# Shaping a nanobody against a YmaF family protein

The target is a YmaF family protein from *Desulfosporosinus*.

Target sequence: MYYNSDILHVHKYCFPTTFDHGHSHRIIGVSSLGIRRGNTHVHCYRGITTVDNGHVHYYKGETGPAIHLPSGGHIHCYKGITTIEDRHRHAYEGTDYPSCP

Starting nanobody, numbered sequentially: QVQLQESGGGSVQAGGSLTLSCAASGYSLRRSLVGWFRQAPGKENEGVAAINVILDYPTYADSVKGRFTISRDNAKDTVYLRMNSLKPEDTAIYYCASFRVDYRRGTFDEYWGQGTQVTVSS

Structure prediction before any mutation:
Amino acid sequence: MYYNSDILHVHKYCFPTTFDHGHSHRIIGVSSLGIRRGNTHVHCYRGITTVDNGHVHYYKGETGPAIHLPSGGHIHCYKGITTIEDRHRHAYEGTDYPSCP
Amino acid sequence: QVQLQESGGGSVQAGGSLTLSCAASGYSLRRSLVGWFRQAPGKENEGVAAINVILDYPTYADSVKGRFTISRDNAKDTVYLRMNSLKPEDTAIYYCASFRVDYRRGTFDEYWGQGTQVTVSS
């Protein structure tokens, strides 16, 4: 199956934050469409974490550039820190699901 | 039961305009990414425009930038795609899709409409 250009789709993502203050959350959501950056592209993302320990955190950013997979398709890296909620925050670093199966 | 229903498709001459609507029932679009995707005969499905209420930022395929505008009416749980300066290459079945996250369960819900035909003649 052939897919459109890398910028013509979105990515689902779901990965854990760091474990801090006795718990962690998942960074989960769906990115924007691709945004051209020179010879590659990125995606914008923004959301809230899963509800864990009775609260959520907010996060936002741009992904790293496309990382092309040997099987076809590509993924992007996500890295950052959440907002401070309930007097703490979490860091995160993960990848999304591929844009093609 | 969640359903998405597209409307507003039809035939138009090149240079014309159409506005597509995607109405949700049994489902709130407030916490979703909603996107318009299209599939022309013999081609792969491609993203056209997407909007996420949290991102507060629409994104567009390069081929439609400046011509198409995605917008939301949260009170009606409806997303629109205003298409201006239509070209024959815009001919396709247009689908709306909604991606919702269940933040308590940590799962995705993905819903697609059945599609609406847009035909642009030269």
């Amino acid at each position: 199956m052939y897919y459109n250009s890398d910028i013509l789709h979105v990515h689902k993502y779901c990965f854990p934050t760091t474990f801090d203050h006795g718990h962690s959350h998942r960074i989960i959501g769906v990115s924007s469409l691709g945004i051209r950056r020179g010879n590659t592209h990125v995606h914008c993302y923004r959301g809230i974490t899963t509800v864990d320990n009775g609260h959520v955190h907010y996060y936002k950013g741009e992904t790293g550039p496309a990382i092309h997979l040997p099987s076809g398709g590509h993924i992007h890296c996500y890295k950052g820190i959440t907002t401070i909620e309930d007097r703490h925050r979490h860091a995160y670093e993960g990848t999304d699901y591929p844009s093609c199966p | 039961q969640v359903q998405l229903q597209e409307s507003g498709g039809g035939s138009v001459q090149a240079g014309g305009s159409l506005t597509l609507s995607c109405a949700a029932s049994g489902y709130s679009l407030r916490r979703s990414l909603v996107g318009w995707f299209r599939q022309a005969p013999g081609k792969e499905n491609e993203g056209v425009a997407a909007i996420n209420v949290i991102l507060d930022y629409p994104t567009y395929a390069d081929s439609v930038k400046g011509r198409f505008t995605i917008s939301r009416d949260n009170a009606k749980d409806t997303v629109y795609l205003r298409m201006n300066s239509l070209k024959p290459e815009d001919t396709a079945i247009y689908y709306c899709a909604s991606f919702r996250v269940d933040y308590r369960r940590g799962t995705f819900d993905e819903y697609w409409g059945q599609g609406t035909q847009v035909t642009v003649s030269s």

Nothing here was measured: all structures and outcomes are computed predictions.

## 1. I54E/R105E

Binder I54, in CDR2, touches target R46 and G47, while the backbone of R105, in CDR3, hydrogen-bonds to target R26. With I54E/R105E, predicted affinity stays about where it started.

Neither glutamate makes much contact, but new packing elsewhere, including binder Y57 on target C44, may compensate. The starting design remains the current lead.

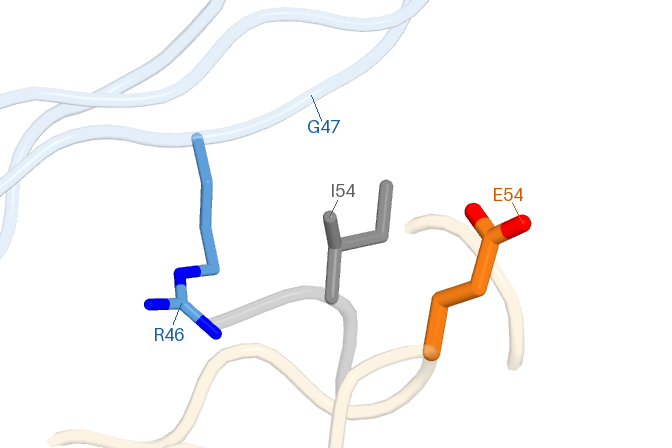
I54E beside target R46 and G47, with the old side chain gray, the new one orange and target residues blue. The close-ups each come from a single predicted structure, whose polar contacts are dashed; the text counts only contacts that most of the models share.

## 2. A50P/V101A

Binder A50 rests on target L33, and binder V101 on target I28. Swap in A50P/V101A and the nanobody ends up a weaker binder in the prediction.

Both positions keep their partners, but binder Y103 loses its backbone hydrogen bond with target V51. Alanine may cover I28 less well, or proline may strain the backbone.

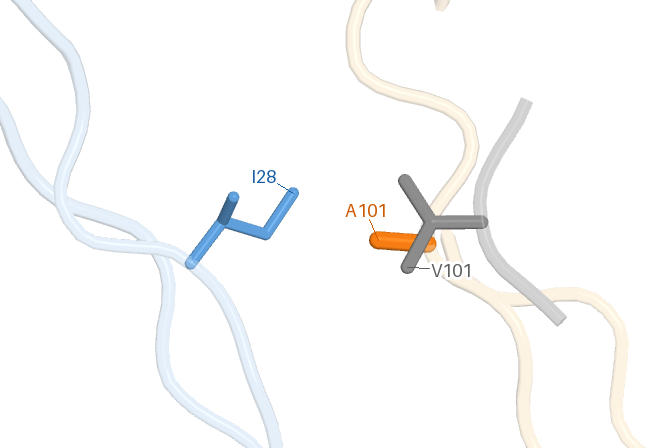
V101A beside target I28, with the old binder overlaid on the new pose.

## 3. Y103F/R105W/F108D

In CDR3, Y103 contacts target I28, I48 and V51, R105 bonds to target R26, and F108 covers target K12, C14 and I28 through V30. According to the model, Y103F/R105W/F108D greatly decreases binding.

The binder cannot be placed reliably, so its new contacts are unknown. Putting a charged aspartate on a largely nonpolar patch is one plausible cause.

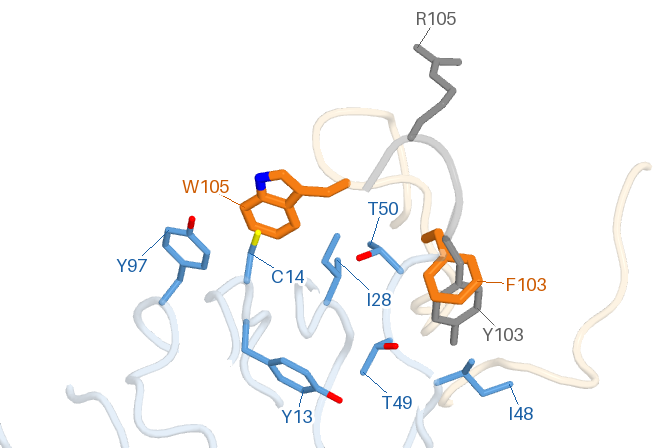
Y103F and R105W with target residues including I28, I48 and T50.

## 4. L33T/A50L

Binder L33, in CDR1, touches target V30, while binder A50, in CDR2, touches the target's own L33. Relative to the current lead, L33T/A50L is predicted to bind better.

T33 makes no steady contact, but L50 reaches target V10 and S32. Leucine may fill space that alanine leaves empty, although neither swap is tested alone. Both carry forward.

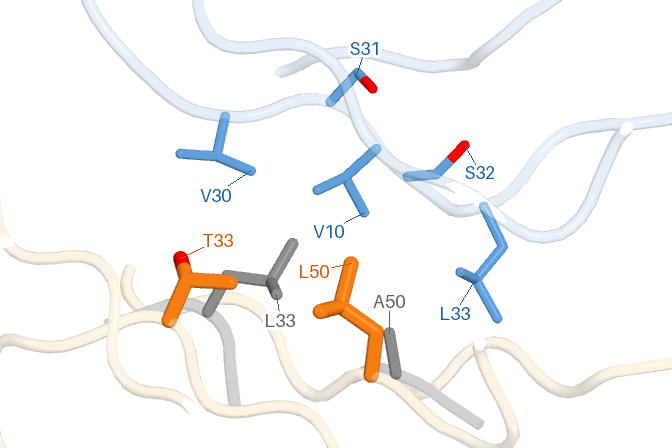
A50L and L33T with target V10, V30, S32 and L33.

## 5. L55I/G106D

Binder L55 lies against target R46, and the backbone of binder G106 hydrogen-bonds to target R26. The L55I/G106D variant is expected to bind about as well as the current lead.

I55 adds target I48, and D106 forms a salt bridge with R26. However, CDR3 loses contacts with target I48 and V51, which may cancel the gains. Neither swap is kept.

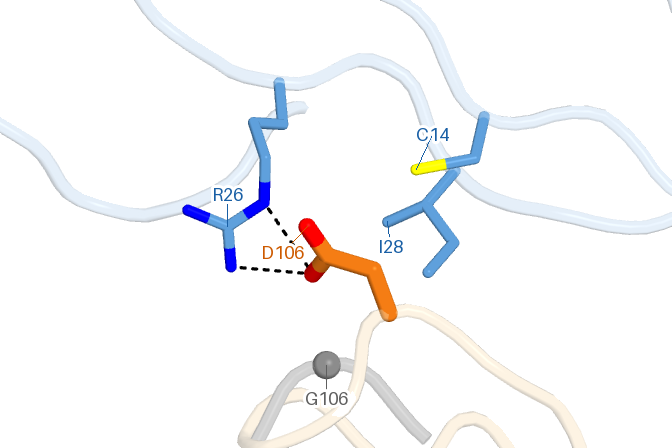
G106D near target C14, R26 and I28, with the old binder overlaid on the new pose.

## 6. I54L/F99I/G106P

Binder I54 now only grazes target G47 and I48, while in CDR3, F99 touches target V30 and G106 bonds to target R26. With I54L/F99I/G106P, predicted affinity improves.

L54 settles on I48, I99 meets target K12 and V30, and P106 contacts target R26, I28 and T50. The added packing seems to outweigh two lost hydrogen bonds, and proline may steady the loop. The credit belongs to the set, and all three carry forward.

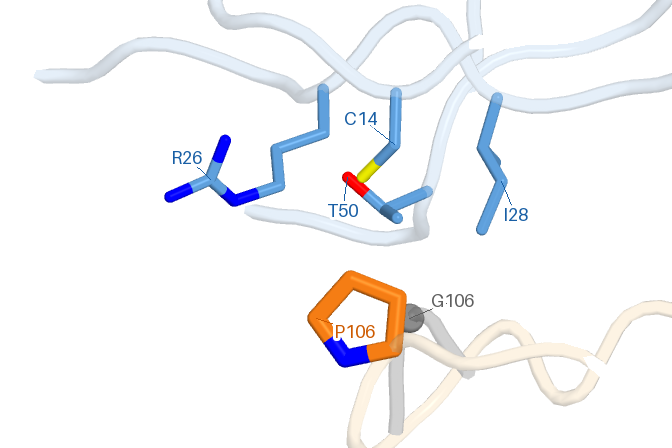
G106P with target C14, R26, I28 and T50.

## 7. Y103K

Binder Y103 spreads across target I28, I48, T49 and T50. Swap in Y103K and the modelled binding ends up weaker.

Lysine keeps T50 and hydrogen-bonds to the I48 backbone, but the remaining packing disappears, and binder L54 and P106 each lose a partner. A thin, charged chain probably cannot replace a broad ring here.

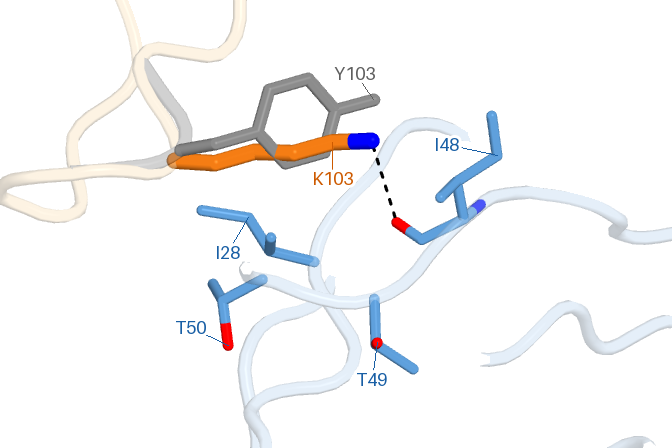
Y103K with target I28, I48, T49 and T50.

## 8. N52D/L55Y/T107V

Binder N52 and T107 merely brush target R46 and I28, respectively, while binder L55 lies on target R46 and G47. According to the model, N52D/L55Y/T107V sharply decreases binding.

Y55 hydrogen-bonds to the target backbone at V30 and S32, D52 and V107 make little contact, and binder L54 leaves target I48. These contacts do not explain so large a drop.

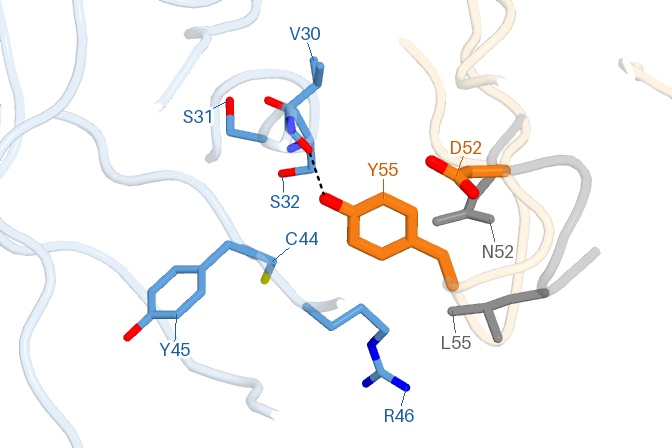
L55Y and N52D near target V30, S32, Y45 and R46, with the old binder overlaid on the new pose.

## 9. Y57W

Binder Y57, in CDR2, leans on target R46. Relative to the current lead, Y57W is predicted to bind better.

Tryptophan keeps R46 and adds target C44 and Y45. Its larger ring system likely helps by covering more of this strand. The swap carries forward.

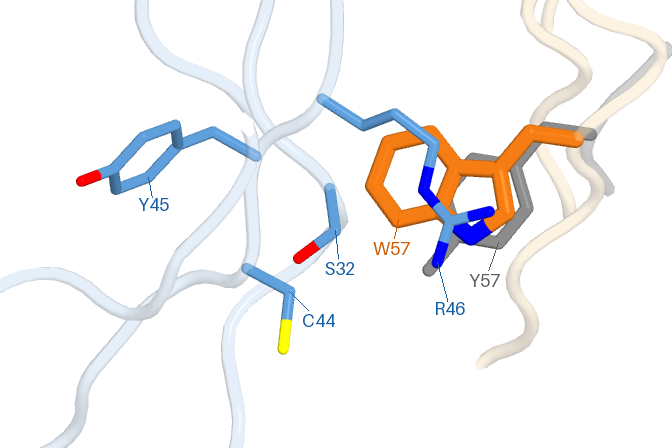
Y57W with target S32, C44, Y45 and R46.

## 10. L54F/F108Y

Binder L54 touches target I48, and binder F108 sits on target K12, I28 and G29. The L54F/F108Y variant is computed to bind worse.

Both keep their partners, and Y108 adds hydrogen bonds to the target backbone at Y13 and G29. The contacts leave the loss unexplained, though stripping water from the new hydroxyl could cost more than its bonds repay.

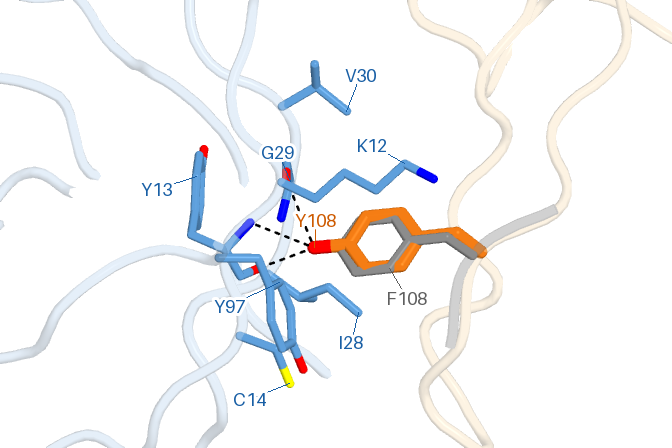
F108Y with target residues including K12, Y13, I28 and G29.

## 11. N52L/W57F

Binder N52 skims target R46, while binder W57 covers target C44 through R46. With N52L/W57F, predicted affinity falls far below that of the current lead.

L52 meets target S32, which binder L50 gives up, and F57 retains only R46. Reduced strand coverage and rearranged CDR2 packing may both contribute.

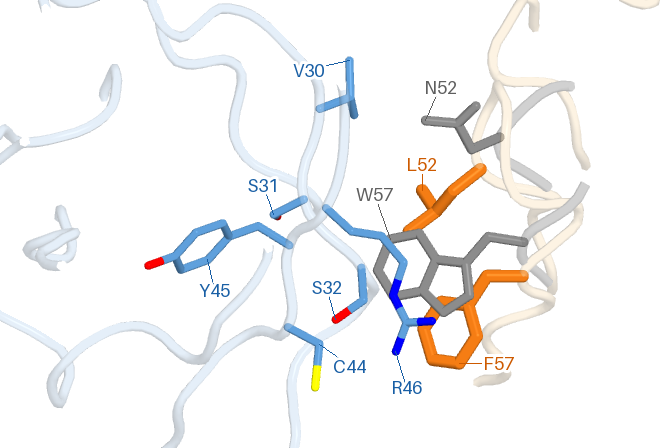
W57F and N52L with target S32, C44, Y45 and R46.

## 12. T33R/L50Y/D102I

Binder T33 now touches target V30, L50 contacts target V10, S32 and L33, and D102 grazes target I28. Swap in T33R/L50Y/D102I and the expected result is a much weaker binder.

R33 keeps V30, Y50 loses S32, and I102 finds no steady partner. The larger residues at 33 and 50 may crowd the interface, but the contact changes are modest for such a drop.

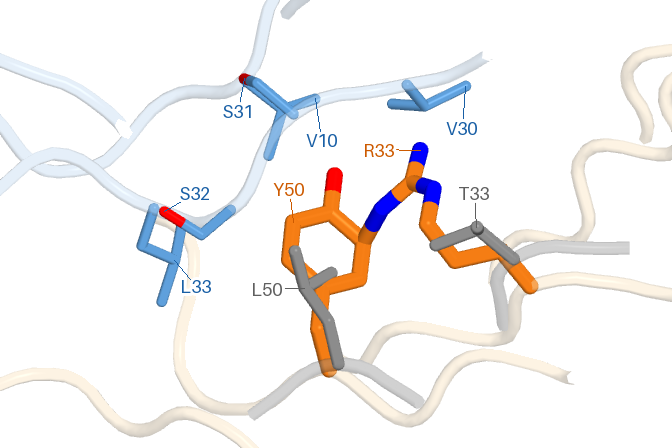
L50Y and T33R with target V10, V30, S32 and L33.

## 13. L55E

Binder L55 nestles against target R46, G47 and Y58. According to the model, L55E decreases binding.

Glutamate hardly touches R46 and forms no salt bridge with it. This site appears to reward nonpolar packing, so a nearby arginine does not necessarily call for an acid.

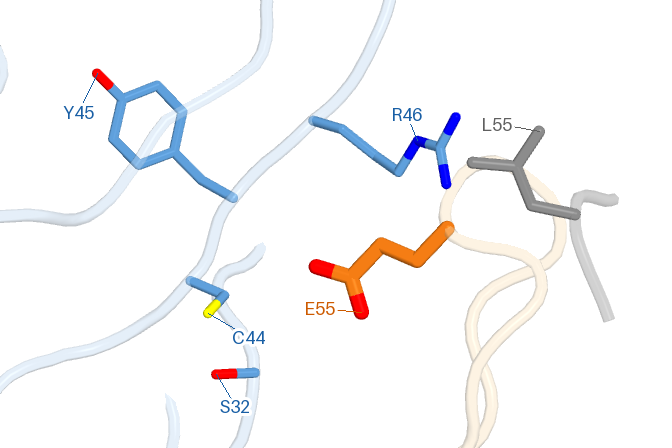
L55E near target Y45 and R46, with the old binder overlaid on the new pose.

## 14. L54F/Y103W/P106I

Binder L54 touches target I48, Y103 spans target I28 and I48 through T50, and P106 meets target R26, I28 and T50. Relative to the current lead, L54F/Y103W/P106I is predicted to bind worse.

F54 keeps I48, but W103 holds only T50 and I106 makes only glancing contacts. The larger side chains probably spoil the fit of CDR3.

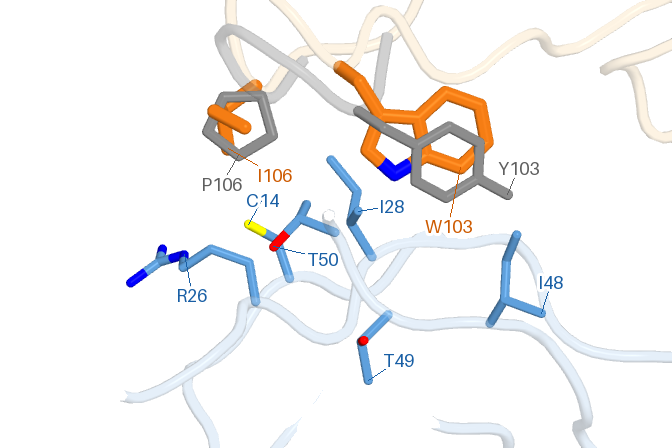
Y103W and P106I with target R26, I28, I48 and T50.

## 15. T33W/W57Q/V101Y

Binder T33 rests on target V30, W57 on target C44 through R46, and V101 on target I28. The T33W/W57Q/V101Y variant binds far worse in the model.

W33 adds target G29, Y101 adds target C14 and R26, and Q57 contacts only R46. The binder shifts, and its L50 loses all three partners, suggesting that the new bulk pushes it out of position.

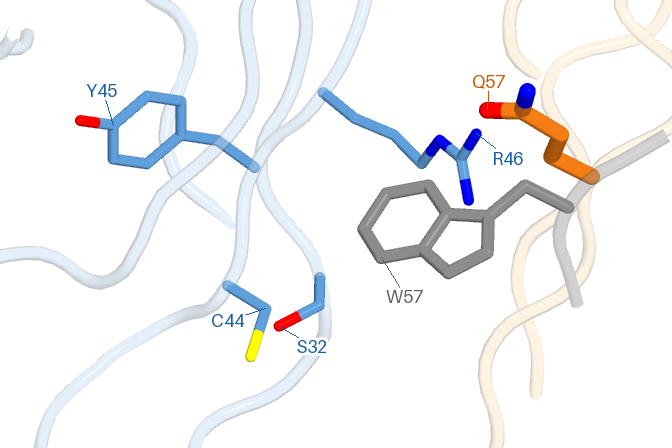
W57Q with target S32, C44, Y45 and R46.

## 16. N52D/F108W

Binder N52 lightly touches target R46, and binder F108 lies on target K12, I28 and G29. With N52D/F108W, predicted affinity is greatly diminished.

W108 extends to target Y13, C14 and Y97, but D52 has no steady contact, and binder L55 and A61 lose target G47 and L8, respectively. Every variant replacing N52 fares much worse, so it may support the shape of CDR2, although it is never changed alone.

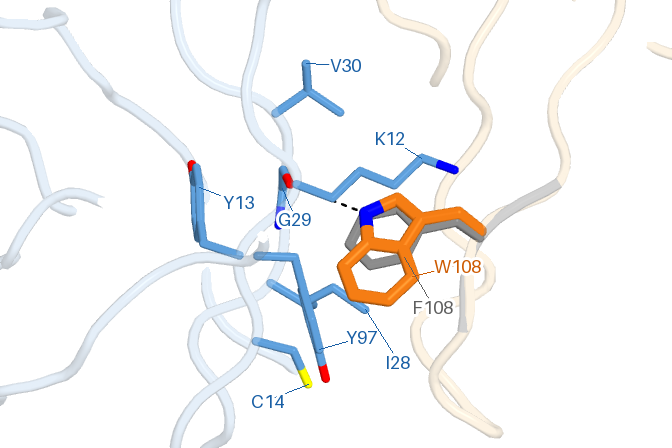
F108W with target residues including Y13, C14, G29 and Y97.

## What the target wants

The best design is variant 9, which combines L33T/A50L/I54L/Y57W/F99I/G106P and is predicted to bind far better than the start.

Final sequence: QVQLQESGGGSVQAGGSLTLSCAASGYSLRRSTVGWFRQAPGKENEGVALINVLLDWPTYADSVKGRFTISRDNAKDTVYLRMNSLKPEDTAIYYCASIRVDYRRPTFDEYWGQGTQVTVSS

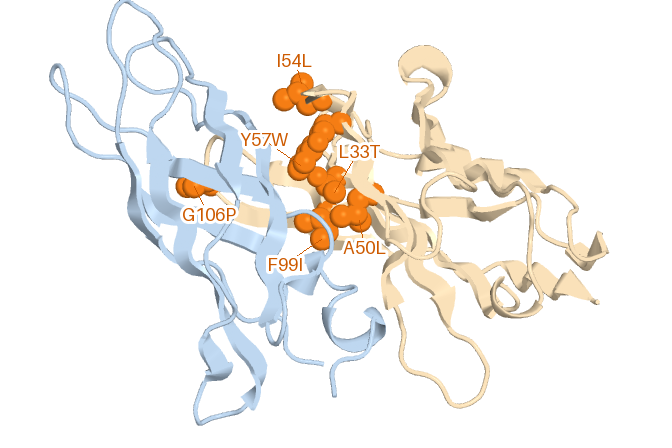
The final complex, with the target pale blue, the binder pale orange and changed side chains as orange spheres.

The predictions favor close-fitting, mostly nonpolar side chains along the target's strands. Single swaps give the clearest evidence: tryptophan at binder 57 over target C44 through R46, tyrosine at 103 across target I28 and I48 through T50, and leucine at 55 against target R46.

Combined swaps support binder T33, L50, L54, I99 and P106, and argue for keeping N52, V101 and F108. Two polar contacts persist from the start, untested by any swap: the backbone hydrogen bond from binder G47 to target L8, and the salt bridge from binder E110 to target K12.

The predictions disfavor trading packing for charge at binder 55 or 103. Less certainly, they also disfavor replacing N52, shrinking W57, or adding further bulk at 33, 50, 54 or 108, even when a larger side chain offers new contacts.